Reshaping a nanobody against a GFA family protein

The nanobody in this study covered a surface built mostly from beta strands and adjoining loops on a GFA family protein from Actinomycetota, whose sequence here may be a single domain. Nothing was made or assayed, so every structure and every effect on binding is a prediction.

Target: MAAREASCHCGQLRLEVAGDPFVVSMCHCLACKRRIGSAFGMQAAFTPDQVQIVGSFSDYLRVSDEADRKEHVFHFCPDCGSQVFYTEPDEPDLVVVSVGAFADSSFLPPTESGYDSRRHPWLAVPATIERHDGQ

Starting nanobody: QVQLVESGGRLVQTGGSLRLSCAASGDTSRIYRMGWFRQAPGKEREFVAAIMWKLGLIYYADSVAGRFTISRDNAKNTVALQMNSLKPEDTAIYYCAAAYTPRRGDDFDYWGQGTQVTVSS

The two are predicted to dock like this:
């Protein structure tokens, strides 16, 4: 069984994760780009029972500009600022971890690409990836 | 408003175990997370453990990880802290705390009166 660790930059906030994510996704929405300071977001979804957390974190609540007004709570290290995971109040079985926080180039590839029309034109994605223009 | 009442604090020997309980009453439907903090004499209050209420997602301070276990009772209004392998530095007043909403920062809104845990050598 796979065991993985995600952490913030300074190591104070750590997630020990058992097993595989049920989805790995890219997100090209402008909000994700601002949040992470990267050309795209990469997240892996787990259930709460797969995740054990050590350290402390601060919350940032964002309400989507979309018609559904979806709420996301981003959890970040208060010491170094790295966002490691987020949760959604309306999705009690969902813990979403930033793929970059694993610091592992062999991590599972994405199977879907959200807000794909906002993807940088120089960025190629796997040919089989499921593309969406929204969430 | 929610009211929090801790129980279970007492004197225990180094290496021993102790279980604290916190009962929540009042407007408990709004609880977002609930957990434990502690304060030793002359020190700042520090985070111990918490649970994100609806998710059941649990997190611990580094100093207690592997020794303490936080759990939620089936009654859904009680949080417990099982403390194993106790050390003299675990001596403190233990406070139950609850928060109603996500916040910028690590703020909890409601606090119990505390229960004293003393670990003797």
């Amino acid at each position: 069984m796979a065991a993985r660790e995600a952490s913030c930059h300074c190591g104070q906030l750590r997630l020990e994760v058992a097993g595989d994510p049920f989805v790995v996704s890219m997100c090209h929405c402008l909000a994700c780009k601002r949040r992470i300071g990267s050309a795209f977001g990469m997240q892996a979804a787990f259930t709460p029972d797969q995740v054990q957390i050590v350290g402390s974190f601060s919350d940032y609540l964002r309400v989507s500009d979309e018609a559904d007004r979806k709420e996301h709570v981003f959890h970040f290290c208060p010491d170094c600022g790295s966002q490691v995971f987020y949760t959604e109040p309306d999705e009690p079985d969902l813990v979403v971890v930033s793929v970059g926080a694993f610091a592992d180039s062999s991590f599972l590839p994405p199977t879907e690409s959200g807000y794909d029309s906002r993807r940088h034109p120089w960025l190629a994605v796997p040919a089989t990836i499921e593309r969406h223009d929204g969430q | 408003q929610v009211q929090l009442v801790e129980s279970g604090g007492r004197l225990v020997q180094t290496g021993g175990s102790l279980r604290l309980s916190c009962a929540a009453s009042g407007d408990t439907s709004r609880i977002y997370r609930m957990g434990w903090f502690r304060q030793a004499p002359g020190k700042e209050r520090e985070f111990v453990a918490a649970i994100m209420w609806k998710l059941g997602l649990i997190y611990y301070a580094d100093s207690v990880a592997g020794r303490f276990t936080i759990s939620r009772d089936n009654a859904k209004n009680t949080v417990a802290l099982q403390m194993n392998s106790l050390k003299p530095e675990d001596t403190a007043i233990y406070y139950c705390a609850a928060a109603y909403t996500p916040r910028r920062g690590d703020d909890f809104d409601y606090w119990g009166q505390g229960t004293q845990v003393t670990v003797s050598s």

Residues are numbered sequentially along each chain, not by an antibody scheme. In the starting model, the binder's CDR2 lay across a largely nonpolar patch including target Pro48, Ile53, Phe57 and Val95. Binder Tyr60 made backbone hydrogen bonds with target Ile53 and Gly55, while binder Arg33 and Asp62 formed salt bridges with target Asp59 and Arg14, respectively. Each trial mutated the best design so far, called the parent, and was compared with it.

1. G105R, in CDR3, left predicted affinity about the same. The glycine had only grazed target Ser58 and Asp59, whereas arginine hydrogen-bonded to Ser56, leaned on Pro78 and formed a salt bridge with Asp79. The cost of immobilizing a flexible, well-solvated side chain may have offset these gains, and the parent stayed.

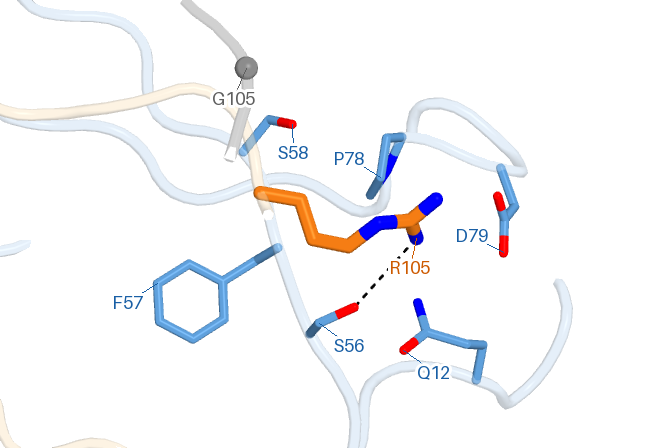
G105R near target Ser56, Pro78 and Asp79, with the old side chain gray, the new one orange and target residues blue, and the old binder laid onto the new pose. Only one of the repeated predictions is pictured each time, with dashes for its possible hydrogen bonds; some don't hold up in repeat predictions, and the text doesn't count them.

2. L57Q in CDR2 and D106P in CDR3 together underperformed badly in silico, giving no reliable binding pose. Binder Leu57 had nestled among target Pro48, Val51, Ile53 and Val95, while Asp106 had little contact. A polar amide would suit that greasy pocket poorly, although proline could also have distorted CDR3.

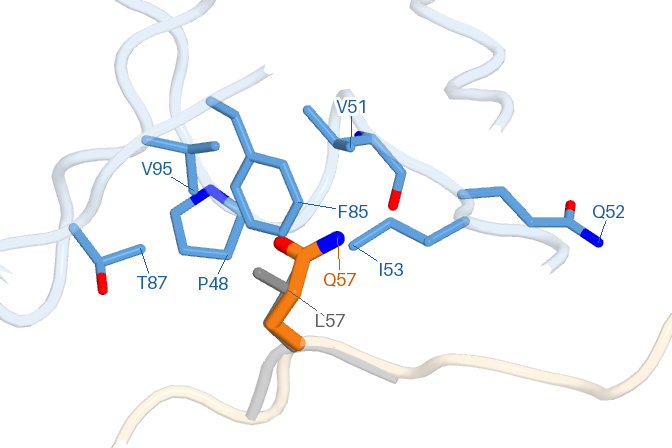
L57Q among target Pro48, Val51, Ile53 and Val95, with the variant laid onto the earlier design's pose.

3. With Y59R, in CDR2, predicted affinity was far lower, and the complex could not be modelled with confidence. The tyrosine ring had rested against target Ile53 and Phe57. Arginine probably failed to replace that broad aromatic surface, and it brought a charge to a nonpolar spot.

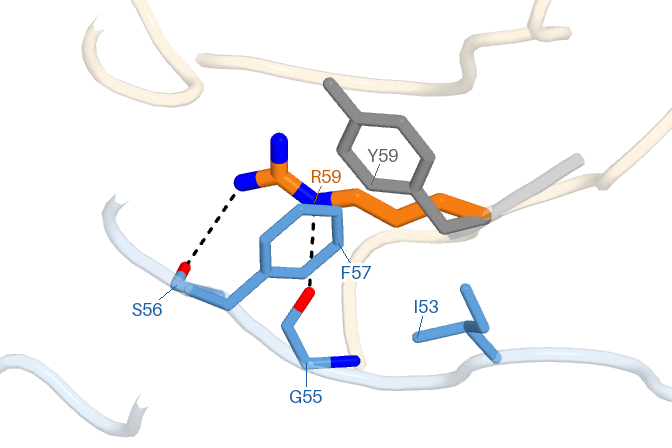
Y59R beside target Ile53 and Phe57.

4. P102V, in CDR3, performed on a par with the parent in silico and was not kept. Valine touched target Asp59 and Val73 just as proline had, suggesting that either small nonpolar side chain could serve.

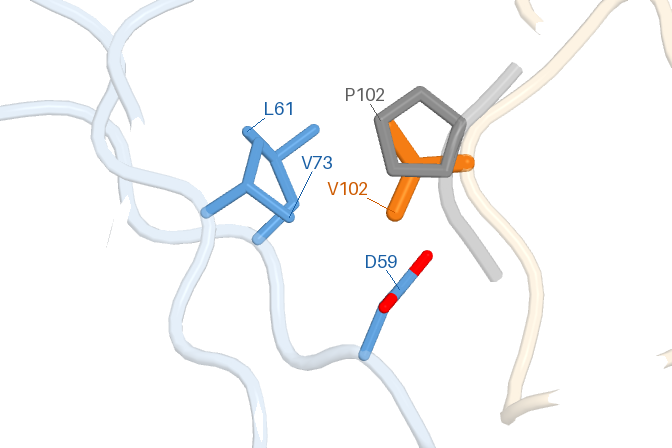
P102V near target Asp59, Leu61 and Val73.

5. I58K, in CDR2, outperformed the parent by a wide margin in silico. Isoleucine had hardly reached target Ile53, but the lysine's backbone hydrogen-bonded to that residue's backbone. Binder Met52, Leu55 and Tyr60 also gained contacts with target Phe85, Pro48 and Gln52, respectively. Since the new bond did not involve the lysine side chain, the benefit may have come from better seating of the whole segment. This design became the parent.

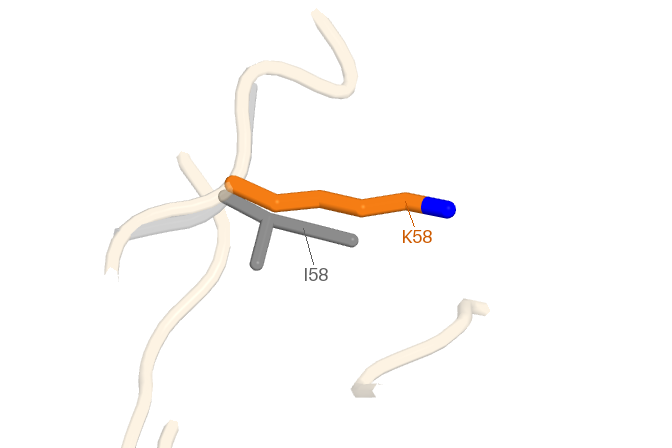
I58K, with no target residue close enough to be drawn.

6. Combining L55E in CDR2 with P102A in CDR3 lowered predicted affinity. Binder Leu55 had touched target Pro48, Thr87, Pro92 and Val95, of which glutamate kept only Thr87 and Pro92. Alanine met target Val73 where proline had met Asp59. A carboxylate on a mostly nonpolar patch was a plausible liability, but the mutations were not separated.

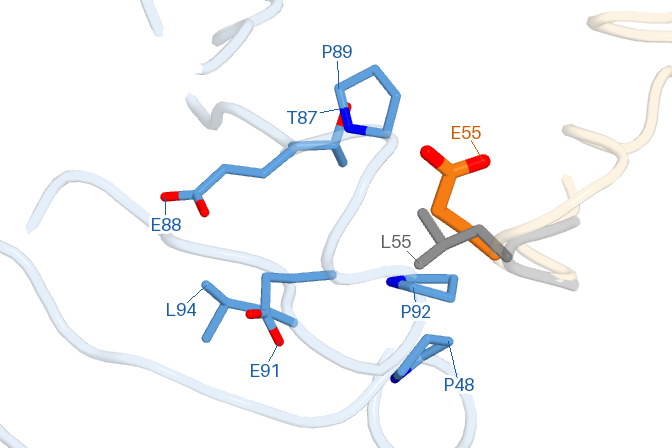
L55E near target Pro48, Thr87 and Pro92.

7. Y32E in CDR1, L55M in CDR2 and G105F in CDR3 jointly raised predicted affinity, and all were carried forward. Binder Tyr32 had only skimmed target Val73 and His75, and glutamate made no lasting contact. Methionine retained target Pro48, Thr87 and Pro92 but not Val95. Phenylalanine kept the glycine's backbone hydrogen bond with target Phe57 and added side-chain packing against Ser56 and Phe57. This trial alone could not divide the credit.

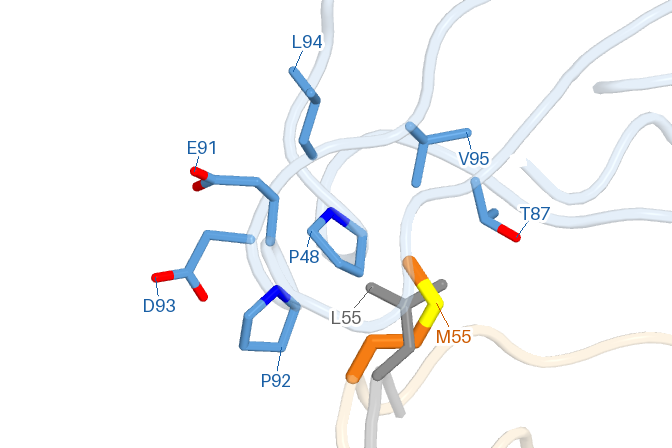
L55M near target Pro48, Thr87, Pro92 and Val95.

8. R33L in CDR1, paired with R104W in CDR3, fell far below the parent in silico. Leucine gave up the salt bridge to target Asp59 and found no steady partner. Tryptophan settled against target Phe57, which Arg104 had only brushed, but binder Met52 lost its contact there, and the backbone bonds from binder Arg103 to Asp59 and Phe105 to Phe57 disappeared. Either the missing charge pair or the bulky indole could have unsettled this region.

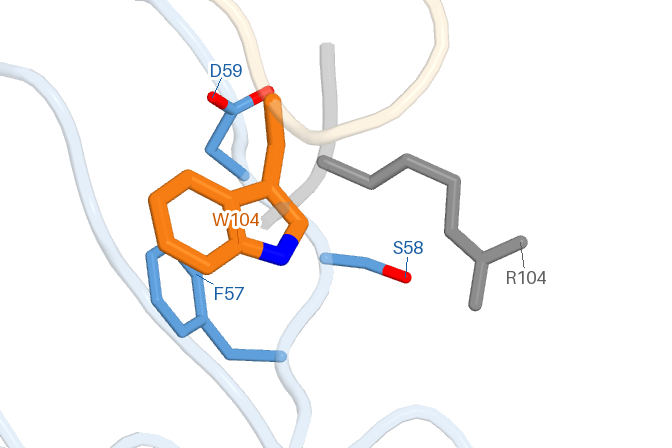
R104W beside target Phe57, Ser58 and Asp59.

9. Predicted affinity dropped sharply with the CDR2 mutations L57V and K58W, and the binder shifted on the target. Valine touched target Thr87 instead of the pocket leucine had filled. Tryptophan lay against target Pro48, without the lysine's backbone bond to Ile53, and binder Met55 left Pro48 and Pro92 for Val73. The shorter valine, the larger tryptophan or both may have forced the move.

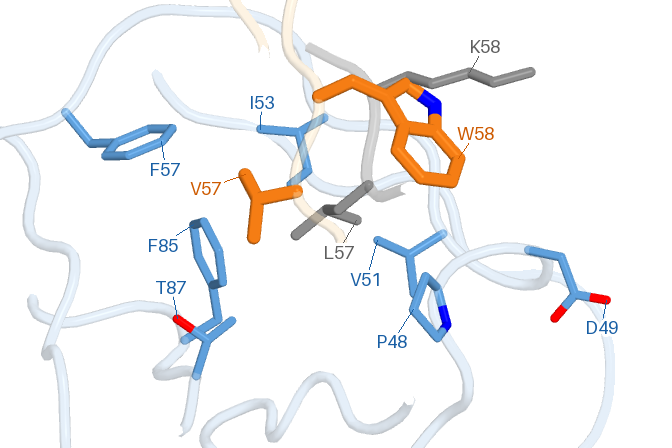
L57V and K58W near target Pro48, Val51, Ile53 and Thr87.

10. The CDR3 combination of P102M, R103E and R104F underperformed in silico. Methionine, like proline, scarcely met target Asp59. Glutamate lost the backbone pairing that Arg103 had with Asp59, although Phe104 made a backbone hydrogen bond to that residue, which Arg104 had only grazed. Replacing two positive charges and adding a negative one near an aspartate may have been unfavorable.

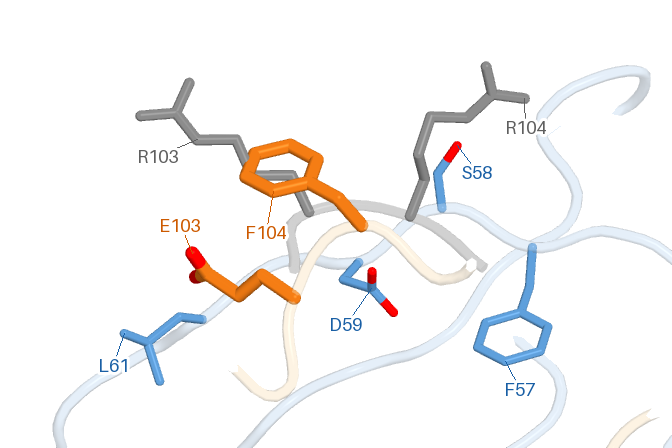
R104F and R103E near target Phe57, Asp59 and Leu61.

11. M55I with L57S, both in CDR2, gave much lower predicted affinity and no trustworthy pose. Methionine had covered target Pro48, Thr87 and Pro92, and leucine had filled the adjacent pocket. A small, polar serine would likely leave that pocket underfilled, though the isoleucine may have contributed too.

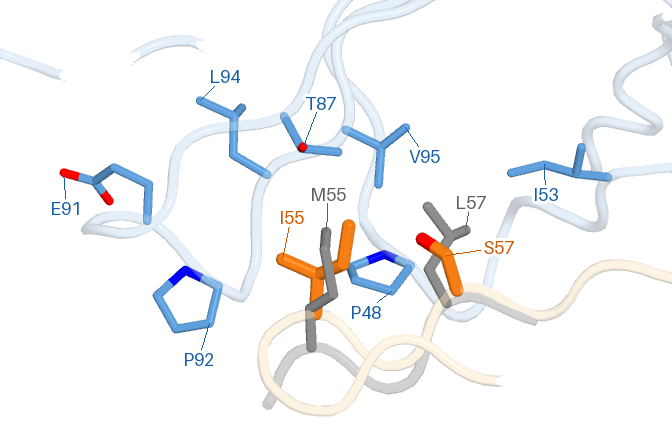
M55I and L57S near target Pro48, Ile53, Pro92 and Val95, with the variant laid onto the earlier design's pose.

12. M55L, restoring the original CDR2 residue, underperformed the parent in silico. Leucine kept target Thr87 and Pro92 but lost Pro48, and binder Tyr60 no longer touched target Gln52. This isolated a preference for methionine in this parent, perhaps because its unbranched chain adapted better to the surface.

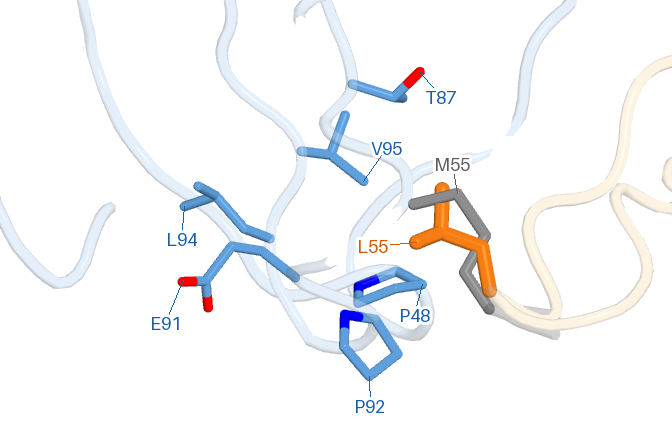
M55L near target Pro48, Thr87 and Pro92.

13. F105W, in CDR3, made no appreciable difference to predicted affinity, so phenylalanine stayed. Tryptophan reproduced both the packing against target Ser56 and Phe57 and the backbone bond with Phe57. The larger ring found no new partner.

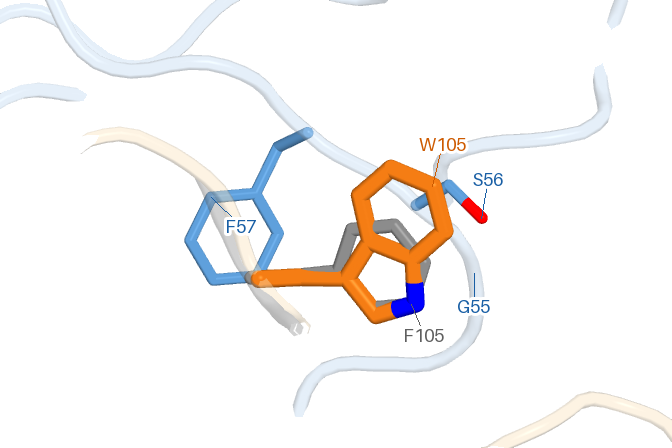
F105W beside target Gly55, Ser56 and Phe57.

14. K54L and L57Y in CDR2, together with F105W in CDR3, heavily underperformed in silico and yielded no credible complex. Binder Lys54 had been only marginally in touch with target Pro92, and F105W had been neutral alone. Suspicion therefore fell mainly on tyrosine, probably too bulky for the pocket that Leu57 had occupied, although K54L was not cleared.

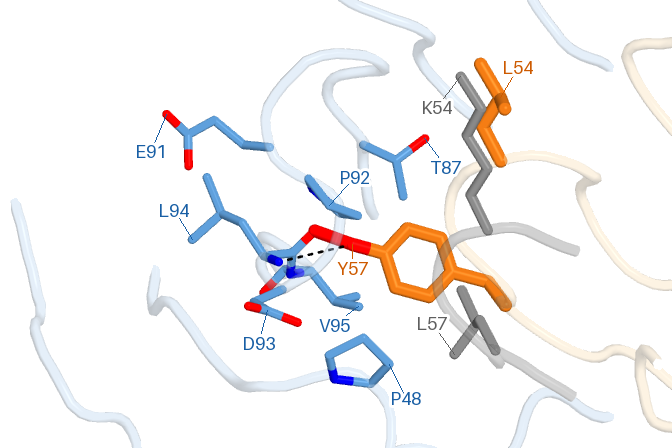
L57Y and K54L near target Pro48, Pro92 and Val95.

15. L57H alone, in CDR2, sent predicted affinity far down and left the pose uncertain. Here the loss could be assigned to position 57. A flat, polar imidazole was presumably a poor match for target Pro48, Val51, Ile53 and Val95, which had surrounded the aliphatic leucine.

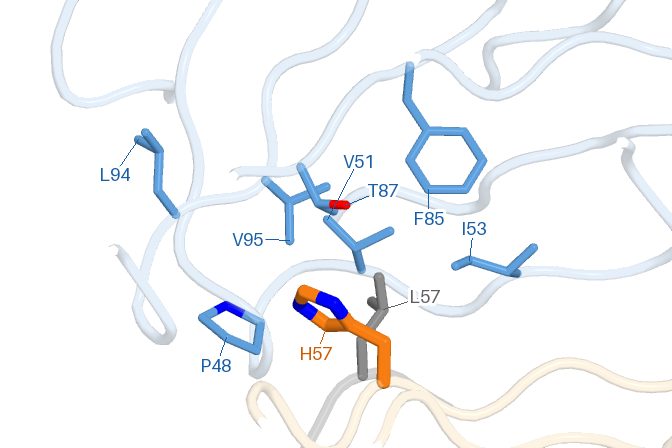
L57H among target Pro48, Val51, Ile53 and Val95.

16. For M55I by itself, in CDR2, predicted affinity was lower. Isoleucine touched target Pro48, Thr87 and Pro92 as methionine had, so its own contacts did not explain the result. Elsewhere, despite some new CDR3 contacts, binder Lys58 lost its backbone bond with target Ile53, Met52 lost Phe57, and Tyr60 lost Gln52. Branching close to the backbone may have disturbed how CDR2 sat.

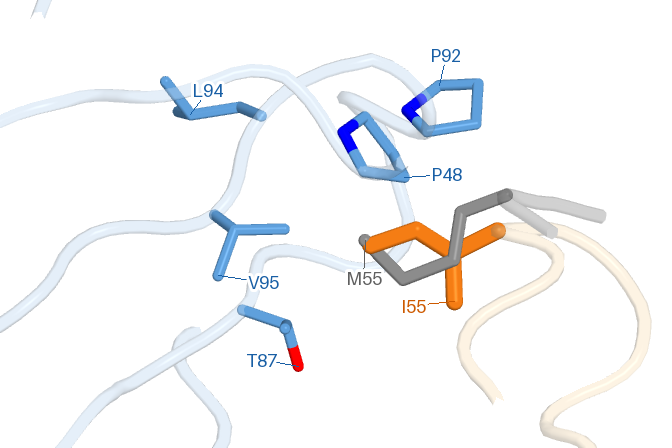
M55I near target Pro48, Thr87 and Pro92.

17. R33H in CDR1, with L57W and K58R in CDR2, lagged far behind the parent in silico, and no dependable pose emerged. The replaced residues had supplied the salt bridge to target Asp59, the pocket filling and a backbone bond to target Ile53. Histidine is short and usually uncharged, and tryptophan is much larger than leucine, so there was more than one plausible cause.

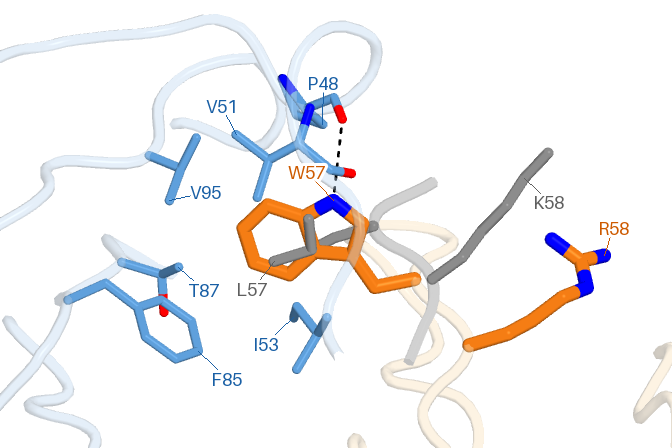
L57W and K58R near target Pro48, Val51, Ile53 and Val95.

18. M52F in CDR2 and R103K in CDR3 together outperformed the parent in silico, and both were kept. Phenylalanine preserved methionine's contact with target Phe57 and also reached His75, while lysine retained arginine's positive charge and backbone bond with target Asp59. Binder Leu57 lost contact with target Pro48. Added aromatic packing was a reasonable explanation for the gain, but neither mutation was tried alone.

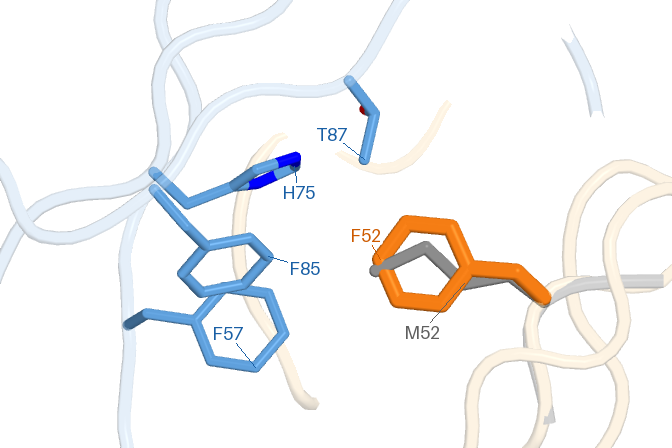
M52F near target Phe57, His75, Phe85 and Thr87.

The design from trial 18 was the best overall, carrying Y32E, M52F, L55M, I58K, R103K and G105F. Its interface was modelled with confidence, and its predicted affinity was far higher than that of the starting nanobody.

Final nanobody: QVQLVESGGRLVQTGGSLRLSCAASGDTSRIERMGWFRQAPGKEREFVAAIFWKMGLKYYADSVAGRFTISRDNAKNTVALQMNSLKPEDTAIYYCAAAYTPKRFDDFDYWGQGTQVTVSS

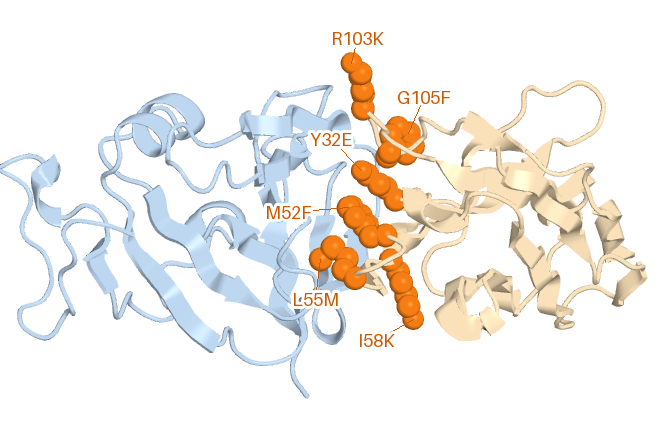
The whole final complex, with the target pale blue, the binder pale orange and the side chains that differ from the start as orange spheres.

For this target, the predictions favored a closely fitted, largely nonpolar CDR2. Binder position 57 wanted leucine against target Val51, Ile53 and Val95, as every variant with a smaller, polar or aromatic replacement fared far worse, though only histidine was tried alone. Position 59 favored tyrosine over arginine against target Ile53 and Phe57, and position 55 favored flexible methionine over leucine or isoleucine. The best design also had phenylalanines at 52 and 105 touching target Phe57, with tryptophan serving about equally at 105.

Around this core, the predictions favored lysine over isoleucine at binder 58 and intact backbone bonds along target Ile53, Gly55, Phe57 and Asp59. The best design kept binder Arg33 and positive residues at 103 and 104 near target Asp59, along with the untested salt bridge from binder Asp62 to target Arg14. They argued for avoiding charge or polarity on the nonpolar patch and, less certainly, tryptophan at 58 or 104 and loss of positive charge near target Asp59.